Nanobody designs against a Tol-Pal-associated thioesterase

A loop methionine, flexible and hydrophobic among polar neighbours, marked one side of this site, which also took in strands and helices. The target was the Tol-Pal system-associated acyl-CoA thioesterase of Gammaproteobacteria. Nothing here was measured: all structures and outcomes were computed predictions.

Target sequence: MNNETAKKEFELQVRVYYEDTDAGGVVYHSHYLNFMERARTEWLRHIGFEQNALIEQDRILFAVRKVNIDFHKPALFNELLNIKTRIMHTRRASLVFEQIIFNQSKETICKAEIKIACLNSSTMKPEPIPENILLELN

Starting nanobody sequence: QLQLVESGGGLVQAGGSLRLSCTASGSTTIMGWFRQGPGKEREFVASILGTGSDPYYADSVKGRFTISRDNAKNTLYLQMNSLKSEDTAVYYCAALGAGLRADFGFHWGKGTRVTVSS

Computed backbone of the complex, before any changes:
Amino acid sequence: MNNETAKKEFELQVRVYYEDTDAGGVVYHSHYLNFMERARTEWLRHIGFEQNALIEQDRILFAVRKVNIDFHKPALFNELLNIKTRIMHTRRASLVFEQIIFNQSKETICKAEIKIACLNSSTMKPEPIPENILLELN
Amino acid sequence: QLQLVESGGGLVQAGGSLRLSCTASGSTTIMGWFRQGPGKEREFVASILGTGSDPYYADSVKGRFTISRDNAKNTLYLQMNSLKSEDTAVYYCAALGAGLRADFGFHWGKGTRVTVSS
């Protein structure tokens, strides 16, 4: 295994509840996006950044600009899912996450590329991503 | 999916007042007003957090305009006083939807026209 090319990755486990599923126990497609959002939020928290503090103190916020998502296999009620998150690439005021959801059998449930914009929370205009955040994610 | 509907624009004499409204169809993290005058770039006017706190104003309107919101009605307001001919523009409501979901991001209303006559 070549660790010299490894990029940082974050993993979050999520239990599927009845609220996530239809009458047949199958997770709604939109709820996979909710799980991915939790993973991005928890990655920021893990590296020391609370999003409410970013808005209030640093006057920045993050917003989804684009999602490409591919659904492979449905997740079912009571499964424990693993959401793996990494950075694909960054720009001055945006970044793209790759997020993949696996079940306990390590089968791919869905895969997404999610573009996030960094904005000034007062003017709502693009704002450079703080370098300390970028260093922790790369 | 988030929809923004503006109202309250019109013709007013210089020195007069207007109140703009914008109703959002869902929760927002931040809302604001932008405007575009004839032949000009769209410019920031004012913003407020979804909680109704932390109003922020462009220097050109500070002291004359007041932004507020009514969370029960999910409605954003812009009280415009002491209007000047320079305030003539199409005013756009803007919002960031709650959450980092694919169906929430930047949202713009269609705009409401304000004309200030001398």

Numbering ran sequentially along each chain, without an antibody scheme. Initially, the binder's Ile30, Phe34, Phe44, Ser47 and Tyr56 gathered around the target's loop from Ser121 to Met124. Binder Asp54 formed a salt bridge with target Arg59. In CDR3, the nanobody's third binding loop, Leu96 rested on target strand residues Leu61 and Ala63, and Arg101 on the target's helical Asn34.

The first candidate, Leu100Tyr with Phe106Asp, scored far below the starting design. The old leucine had grazed target Glu37, and the phenylalanine target Leu119 and Met124. No reliable complex emerged afterwards, so the cost of putting a charge beside that hydrophobic pair was only a possible explanation.

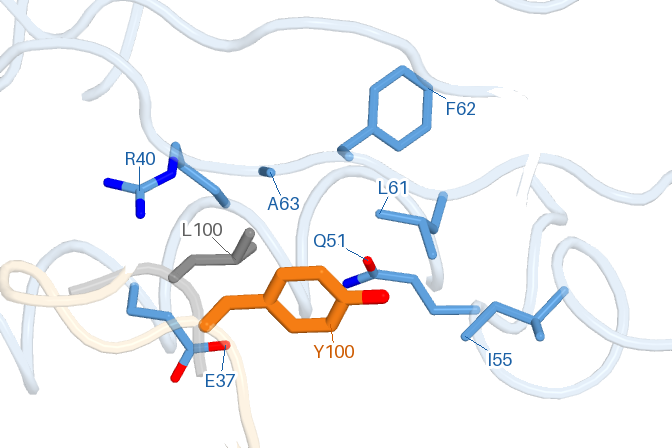
Leu100Tyr near target Glu37, Arg40 and Leu61, with the old side chain gray, the new one orange and target residues blue. Here and below, any dashes link polar atoms that lie close in one sampled model; the description keeps to bonds found in a majority of the models.

Leu49Ile, Ala102Phe and Phe106Trp together also scored far below the start. The original residues had lightly touched the target, at Ile55, Leu33 and Met124 respectively, among others. The larger rings may have crowded the interface, but the binder's placement was too uncertain to tell.

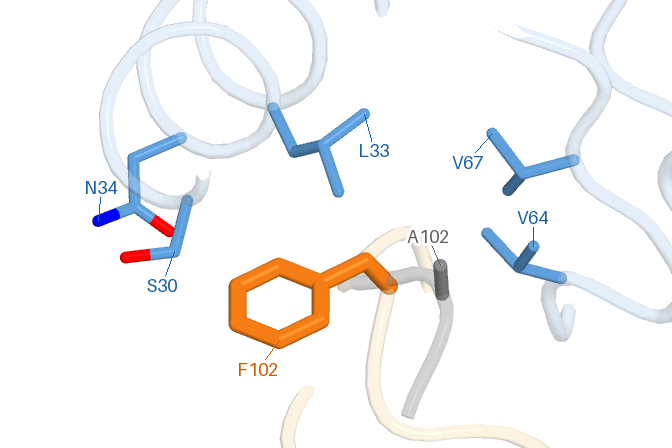
Ala102Phe with target Leu33, Asn34 and Val64.

Combining Leu96Ile, Arg101Asn, Ala102Thr and Phe104Trp gave a candidate that scored above the start and became the working design. Ile96 kept target Leu61 and Ala63 and added Leu119 and Met124, spanning a hydrophobic patch. Trp104 lay against target Leu33, Val64 and Val67, where phenylalanine had only brushed Val64. Asn101 met target Ser30 and hydrogen-bonded through its backbone to Asn34, while Thr102 found no lasting partner. Fuller hydrophobic packing probably helped, although the replacements were not separated here.

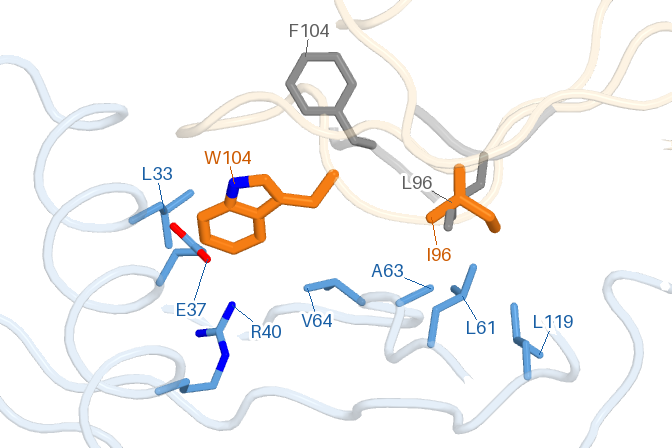
Leu96Ile and Phe104Trp among target Leu33, Leu61, Val64 and Leu119.

Next came Leu49Phe, Gly52Asp, Asn101Pro and Trp104Tyr, which scored far below the working design. Leu49 had leaned on target Ile55, Gly52 had been free, and the other positions had held the contacts just described. Without a dependable model of the new complex, the cause stayed unresolved.

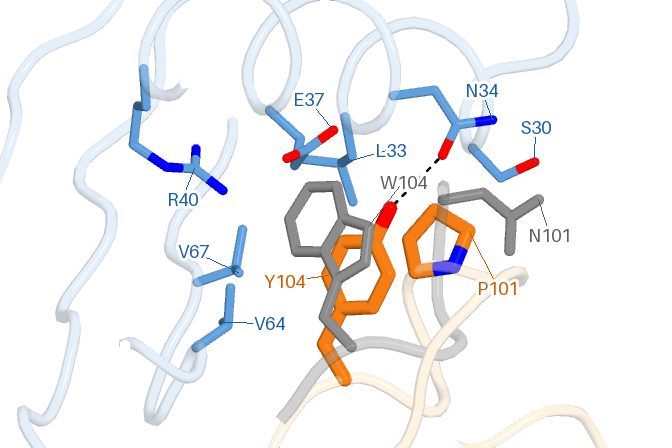
Trp104Tyr and Asn101Pro beside target Ser30, Leu33 and Val64.

With Leu100Gln and Thr102Leu, the binder scored above the working design, and both were kept. Leu100 had skimmed target Asn34 and Glu37, but neither new residue made a persistent contact. Glutamine may have suited those polar surroundings, though the contacts did not explain the gain.

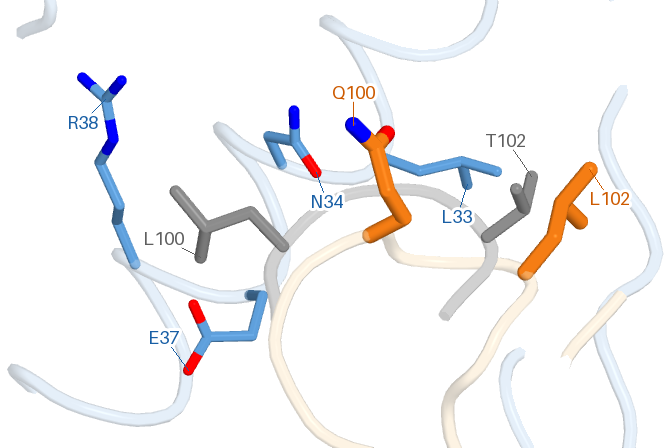
Leu100Gln and Thr102Leu near target Asn34 and Glu37.

Tyr56Phe scored about level with the working design and was not adopted. The ring stayed against target Ser122 and also met Thr123, suggesting that the tyrosine hydroxyl contributed little at this loop.

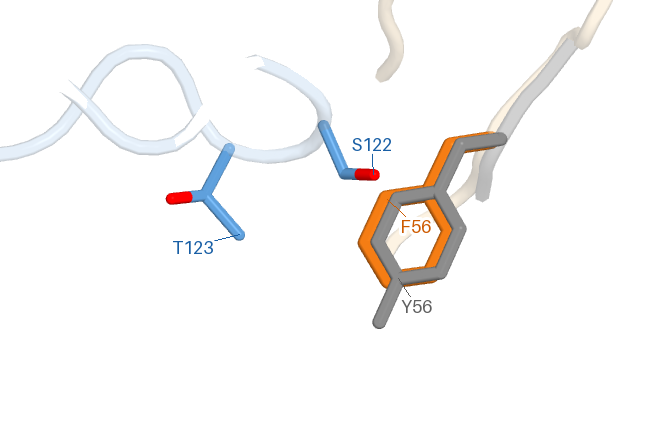
Tyr56Phe beside target Ser122 and Thr123.

Gly105Tyr alone scored above the working design and was carried forward. Glycine had scarcely reached target Ala63 and Val64, whereas tyrosine settled against Val64, plausibly covering its hydrophobic surface. Contacts shifted elsewhere too: binder Gln100 reached target Leu33, and binder Leu102 gained packing and a backbone hydrogen bond with target Asn34. Meanwhile the binder's Leu49, Ile96 and Trp104 lost touch with target Ile55, Leu119 and Glu37, respectively. Replacing a flexible glycine may therefore have reshaped the loop as well.

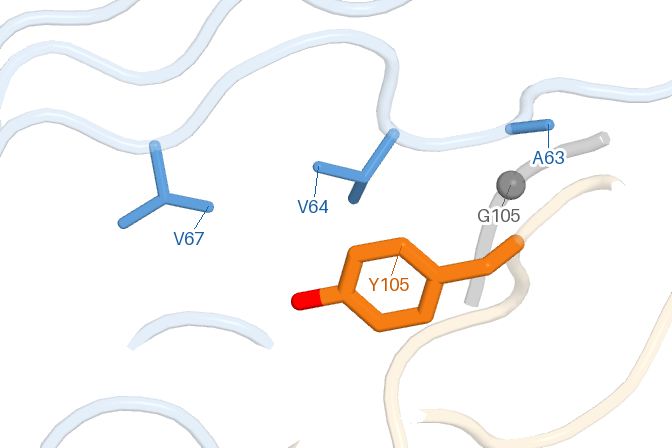
Gly105Tyr with target Ala63, Val64 and Val67.

A candidate carrying Pro55Thr, Ala98Arg and Leu102Thr scored above the working design and took its place. Positions 55 and 98 had no stable target contact before or after. Thr102 preserved leucine's interactions with target Asn34 and added hydrogen bonds to Asn34 and Glu37, which a hydrocarbon side chain cannot make. Binder Gln100 let go of target Leu33, and binder Asn101 of target Ser30 and Asn34. The hydroxyl was a plausible source of the gain, but threonine had been idle here earlier, so its value apparently depended on the surrounding loop.

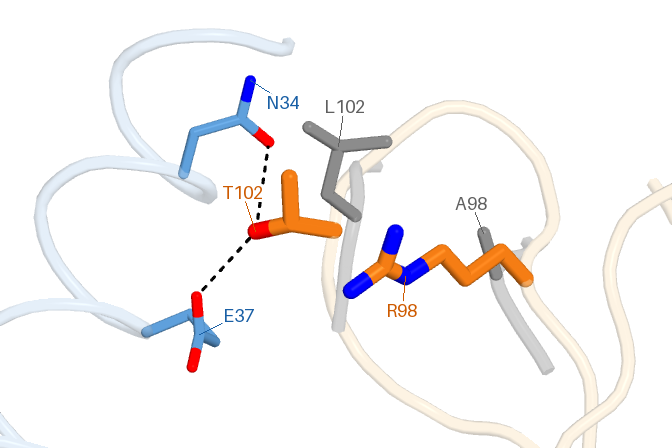
Leu102Thr and Ala98Arg with target Asn34 and Glu37.

The pair Ile96Tyr and Asp103Gln scored far below this new working design. Tyr96 hydrogen-bonded to the backbone of target Phe62 but surrendered Leu119 and Met124. Asp103 had lain against target Glu37 and Val64 and formed a salt bridge with Arg40, whereas neutral glutamine turned to Leu33. Binder Thr102 also lost part of its hydrogen bonding. The new bonds apparently could not repay the lost packing and charge pairing.

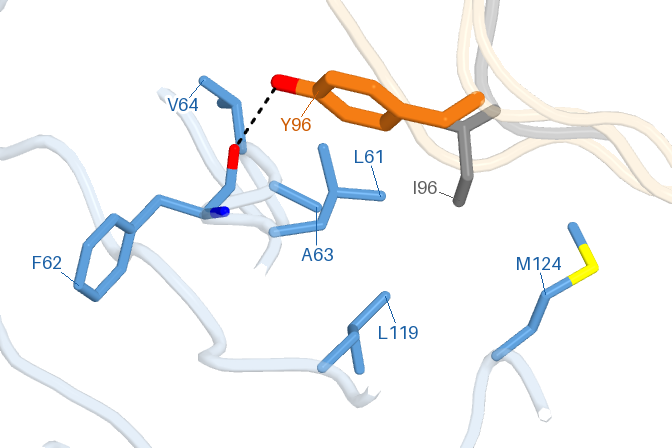
Ile96Tyr among target Leu61, Phe62, Leu119 and Met124.

On its own, Tyr105Glu scored below the working design. The ring's packing against target Val64 gave way to glancing contact with Ala63 and Val64. A carboxylate was presumably a poor match for these nonpolar side chains.

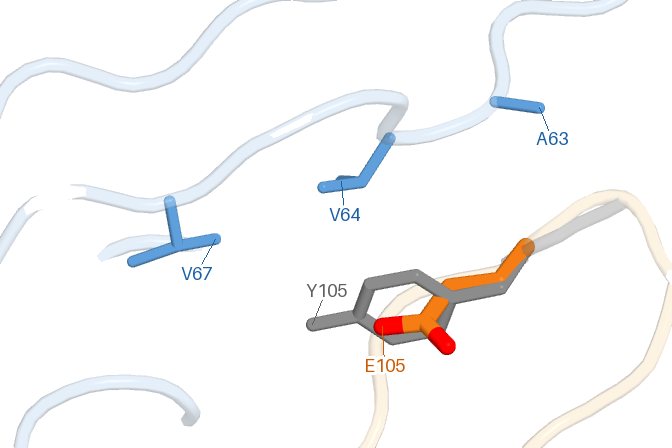
Tyr105Glu near target Ala63 and Val64.

When Gly50Arg, Thr51Ser and Trp104Tyr accompanied Tyr105Glu, the candidate again scored below the working design. Positions 50 and 51 remained without steady partners. Tyr104 kept the backbone-to-backbone hydrogen bond that tryptophan by then made with target Val64, and added packing against Ile55, Leu61 and Ala63. However, Glu105 hardly engaged the strand, binder Thr102 lost its bonds to target Asn34, and binder Phe44 left target Ser122. These losses seemingly outweighed the added packing.

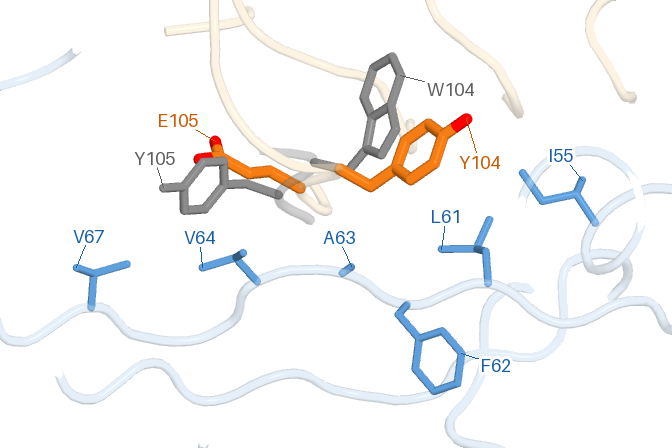
Trp104Tyr and Tyr105Glu with target Ile55, Leu61 and Val64.

Thr102Pro with Tyr105Ser scored far below the working design. Proline, which has neither a hydroxyl nor a backbone NH, touched target Leu33 and Asn34 without threonine's hydrogen bonds. The small serine gave up the packing against target Val64. Weakening the helix and strand contacts at once could explain the size of the drop.

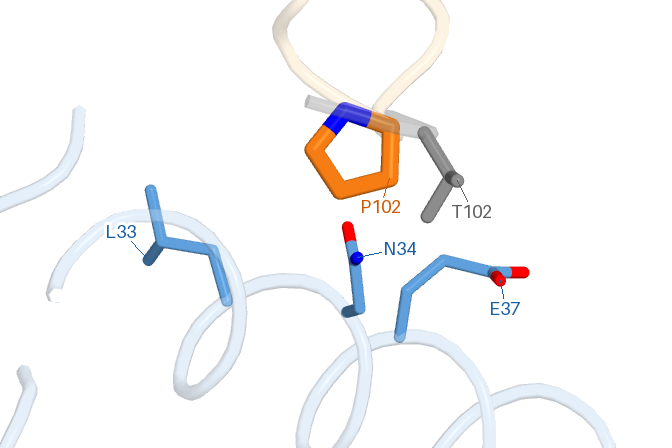
Thr102Pro beside target Leu33, Asn34 and Glu37.

In the first and second binding loops, Ile30Trp and Leu49Tyr together scored far below the working design. Ile30 had nestled among target Leu61, Ser121 and Met124, and Leu49 against target Ile55. The aromatic rings may have been too bulky, but no trustworthy placement was available to show it.

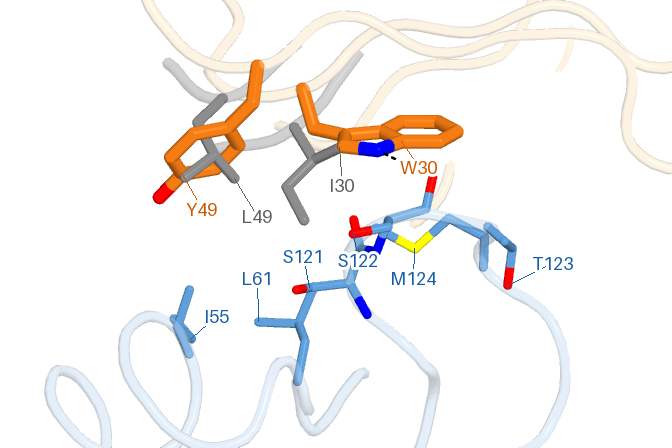
Ile30Trp and Leu49Tyr with target Ile55, Leu61 and Met124.

Leu49Phe, Asn101Pro and Trp104Tyr were then combined, and scored below the working design. Phe49 still met target Ile55, and Pro101 met target Leu33 as asparagine had. Tyr104 kept its backbone bond and again added hydrophobic contacts. The visible loss was at the binder's unchanged Thr102, which gave up packing and a hydrogen bond with target Asn34. Both modelled complexes containing Tyr104 thus had poorer contact with Asn34, hinting at an effect passed along the loop.

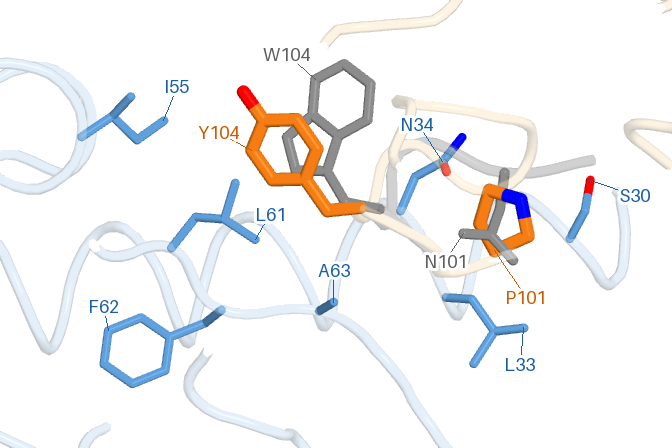
Trp104Tyr and Asn101Pro near target Leu33, Asn34 and Leu61.

The single reversion Ile96Leu scored far below the working design. Leucine retained target Leu61, Ala63 and Leu119 but missed Met124. Since the two side chains are isomers, shape appeared to matter more than hydrophobicity alone: branching nearer the backbone may have let isoleucine meet the methionine and the strands together.

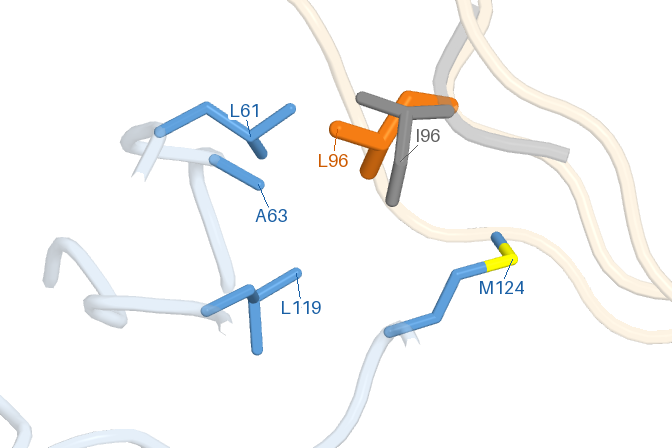
Ile96Leu among target Leu61, Ala63, Leu119 and Met124.

Together, Ala94Ile, Asn101His, Thr102Asn and Trp104Val scored far below the working design. Ile94 met target Met124 more fully than alanine had, His101 added a bond to the backbone of target Ser30, and Val104 preserved the backbone bond with target Val64. Asn102, though polar, only grazed target Asn34 and Glu37. The loss of threonine's hydrogen bonds was a likely contributor, as perhaps was the loss of tryptophan's bulk.

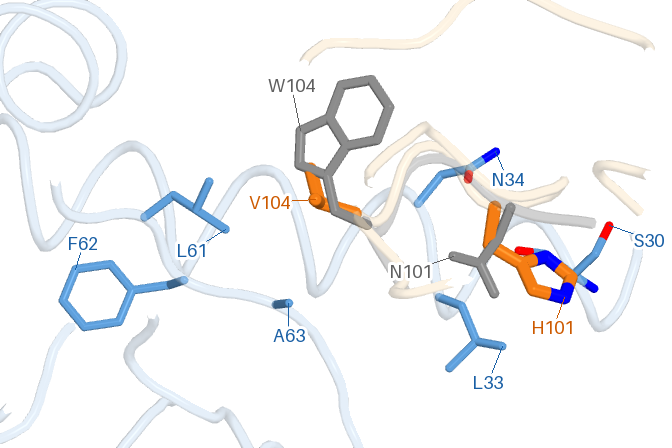
Asn101His and Trp104Val with target Ser30, Leu33 and Ala63.

Ser47Arg plus Asp103Glu scored far below the working design and yielded no credible complex. Ser47 had hydrogen-bonded to the backbone of target Ser122, and Asp103 had paired with target Arg40. Glutamate kept the charge, so its extra length, the bulk and charge of arginine, or both could have been responsible.

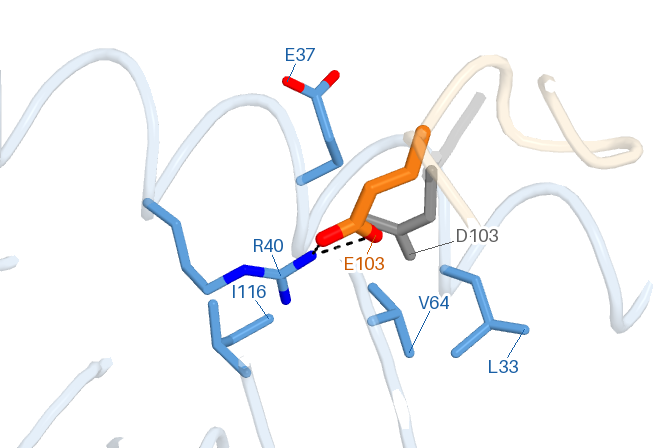
Asp103Glu near target Glu37, Arg40 and Val64.

The candidate with Thr102Lys and Tyr105Gly scored far below the working design. Lysine rested on target Asn34 without threonine's hydrogen bonds and formed no salt bridge with Glu37, despite its opposite charge. Glycine removed the ring from target Val64 and may also have loosened the loop.

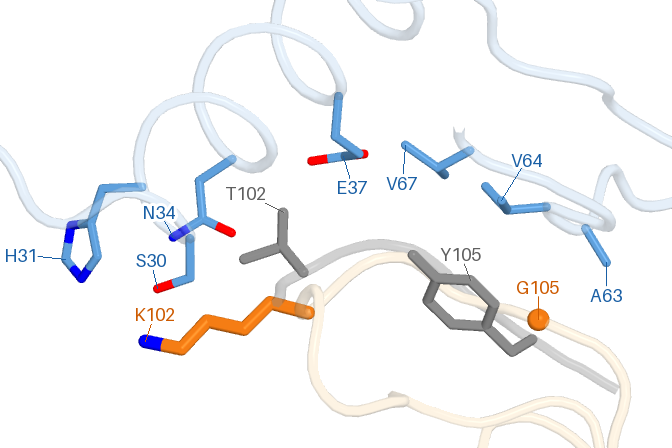
Thr102Lys and Tyr105Gly with target Asn34, Glu37 and Val64.

The best design overall was therefore the eighth candidate, which scored far above the start and had a confidently predicted interface. It carried Pro55Thr, Leu96Ile, Ala98Arg, Leu100Gln, Arg101Asn, Ala102Thr, Phe104Trp and Gly105Tyr.

Final sequence: QLQLVESGGGLVQAGGSLRLSCTASGSTTIMGWFRQGPGKEREFVASILGTGSDTYYADSVKGRFTISRDNAKNTLYLQMNSLKSEDTAVYYCAAIGRGQNTDWYFHWGKGTRVTVSS

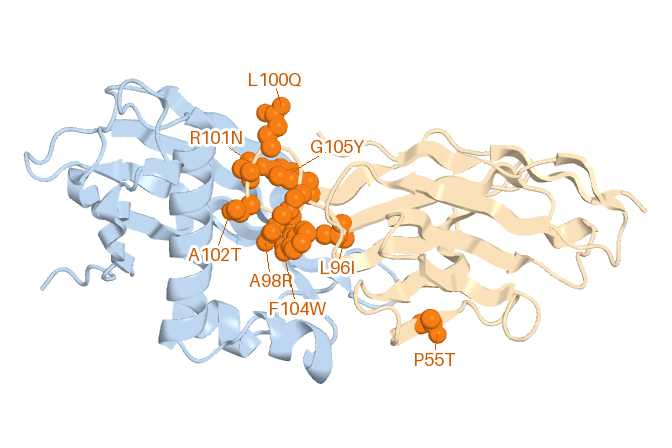
The final complex, with the target pale blue, the binder pale orange and side chains that differ from the start as orange spheres.

The predictions favored a binder fitted closely to the target's hydrophobic patch of Leu61, Ala63, Leu119 and Met124. Single replacements gave the clearest support to isoleucine at binder position 96, on that patch, and tyrosine at 105, against target Val64. Binder Ile30, Phe34 and Phe106 completed the packing around the methionine, while Phe44, Ser47 and either tyrosine or phenylalanine at 56 held the adjoining target loop. On less direct evidence, the models preferred a small hydroxyl side chain at binder 102 for target Asn34 and Glu37, aspartate at 103 for target Arg40, and tryptophan at 104 with its backbone paired to target Val64.

The predictions disfavored leucine at binder 96 and glutamate at 105. Within combined replacements, they also went against small residues at 105, tyrosine at 96 or 104, bulky residues at 30, 47 and 49, and changes that disturbed the hydrogen bonds of Thr102.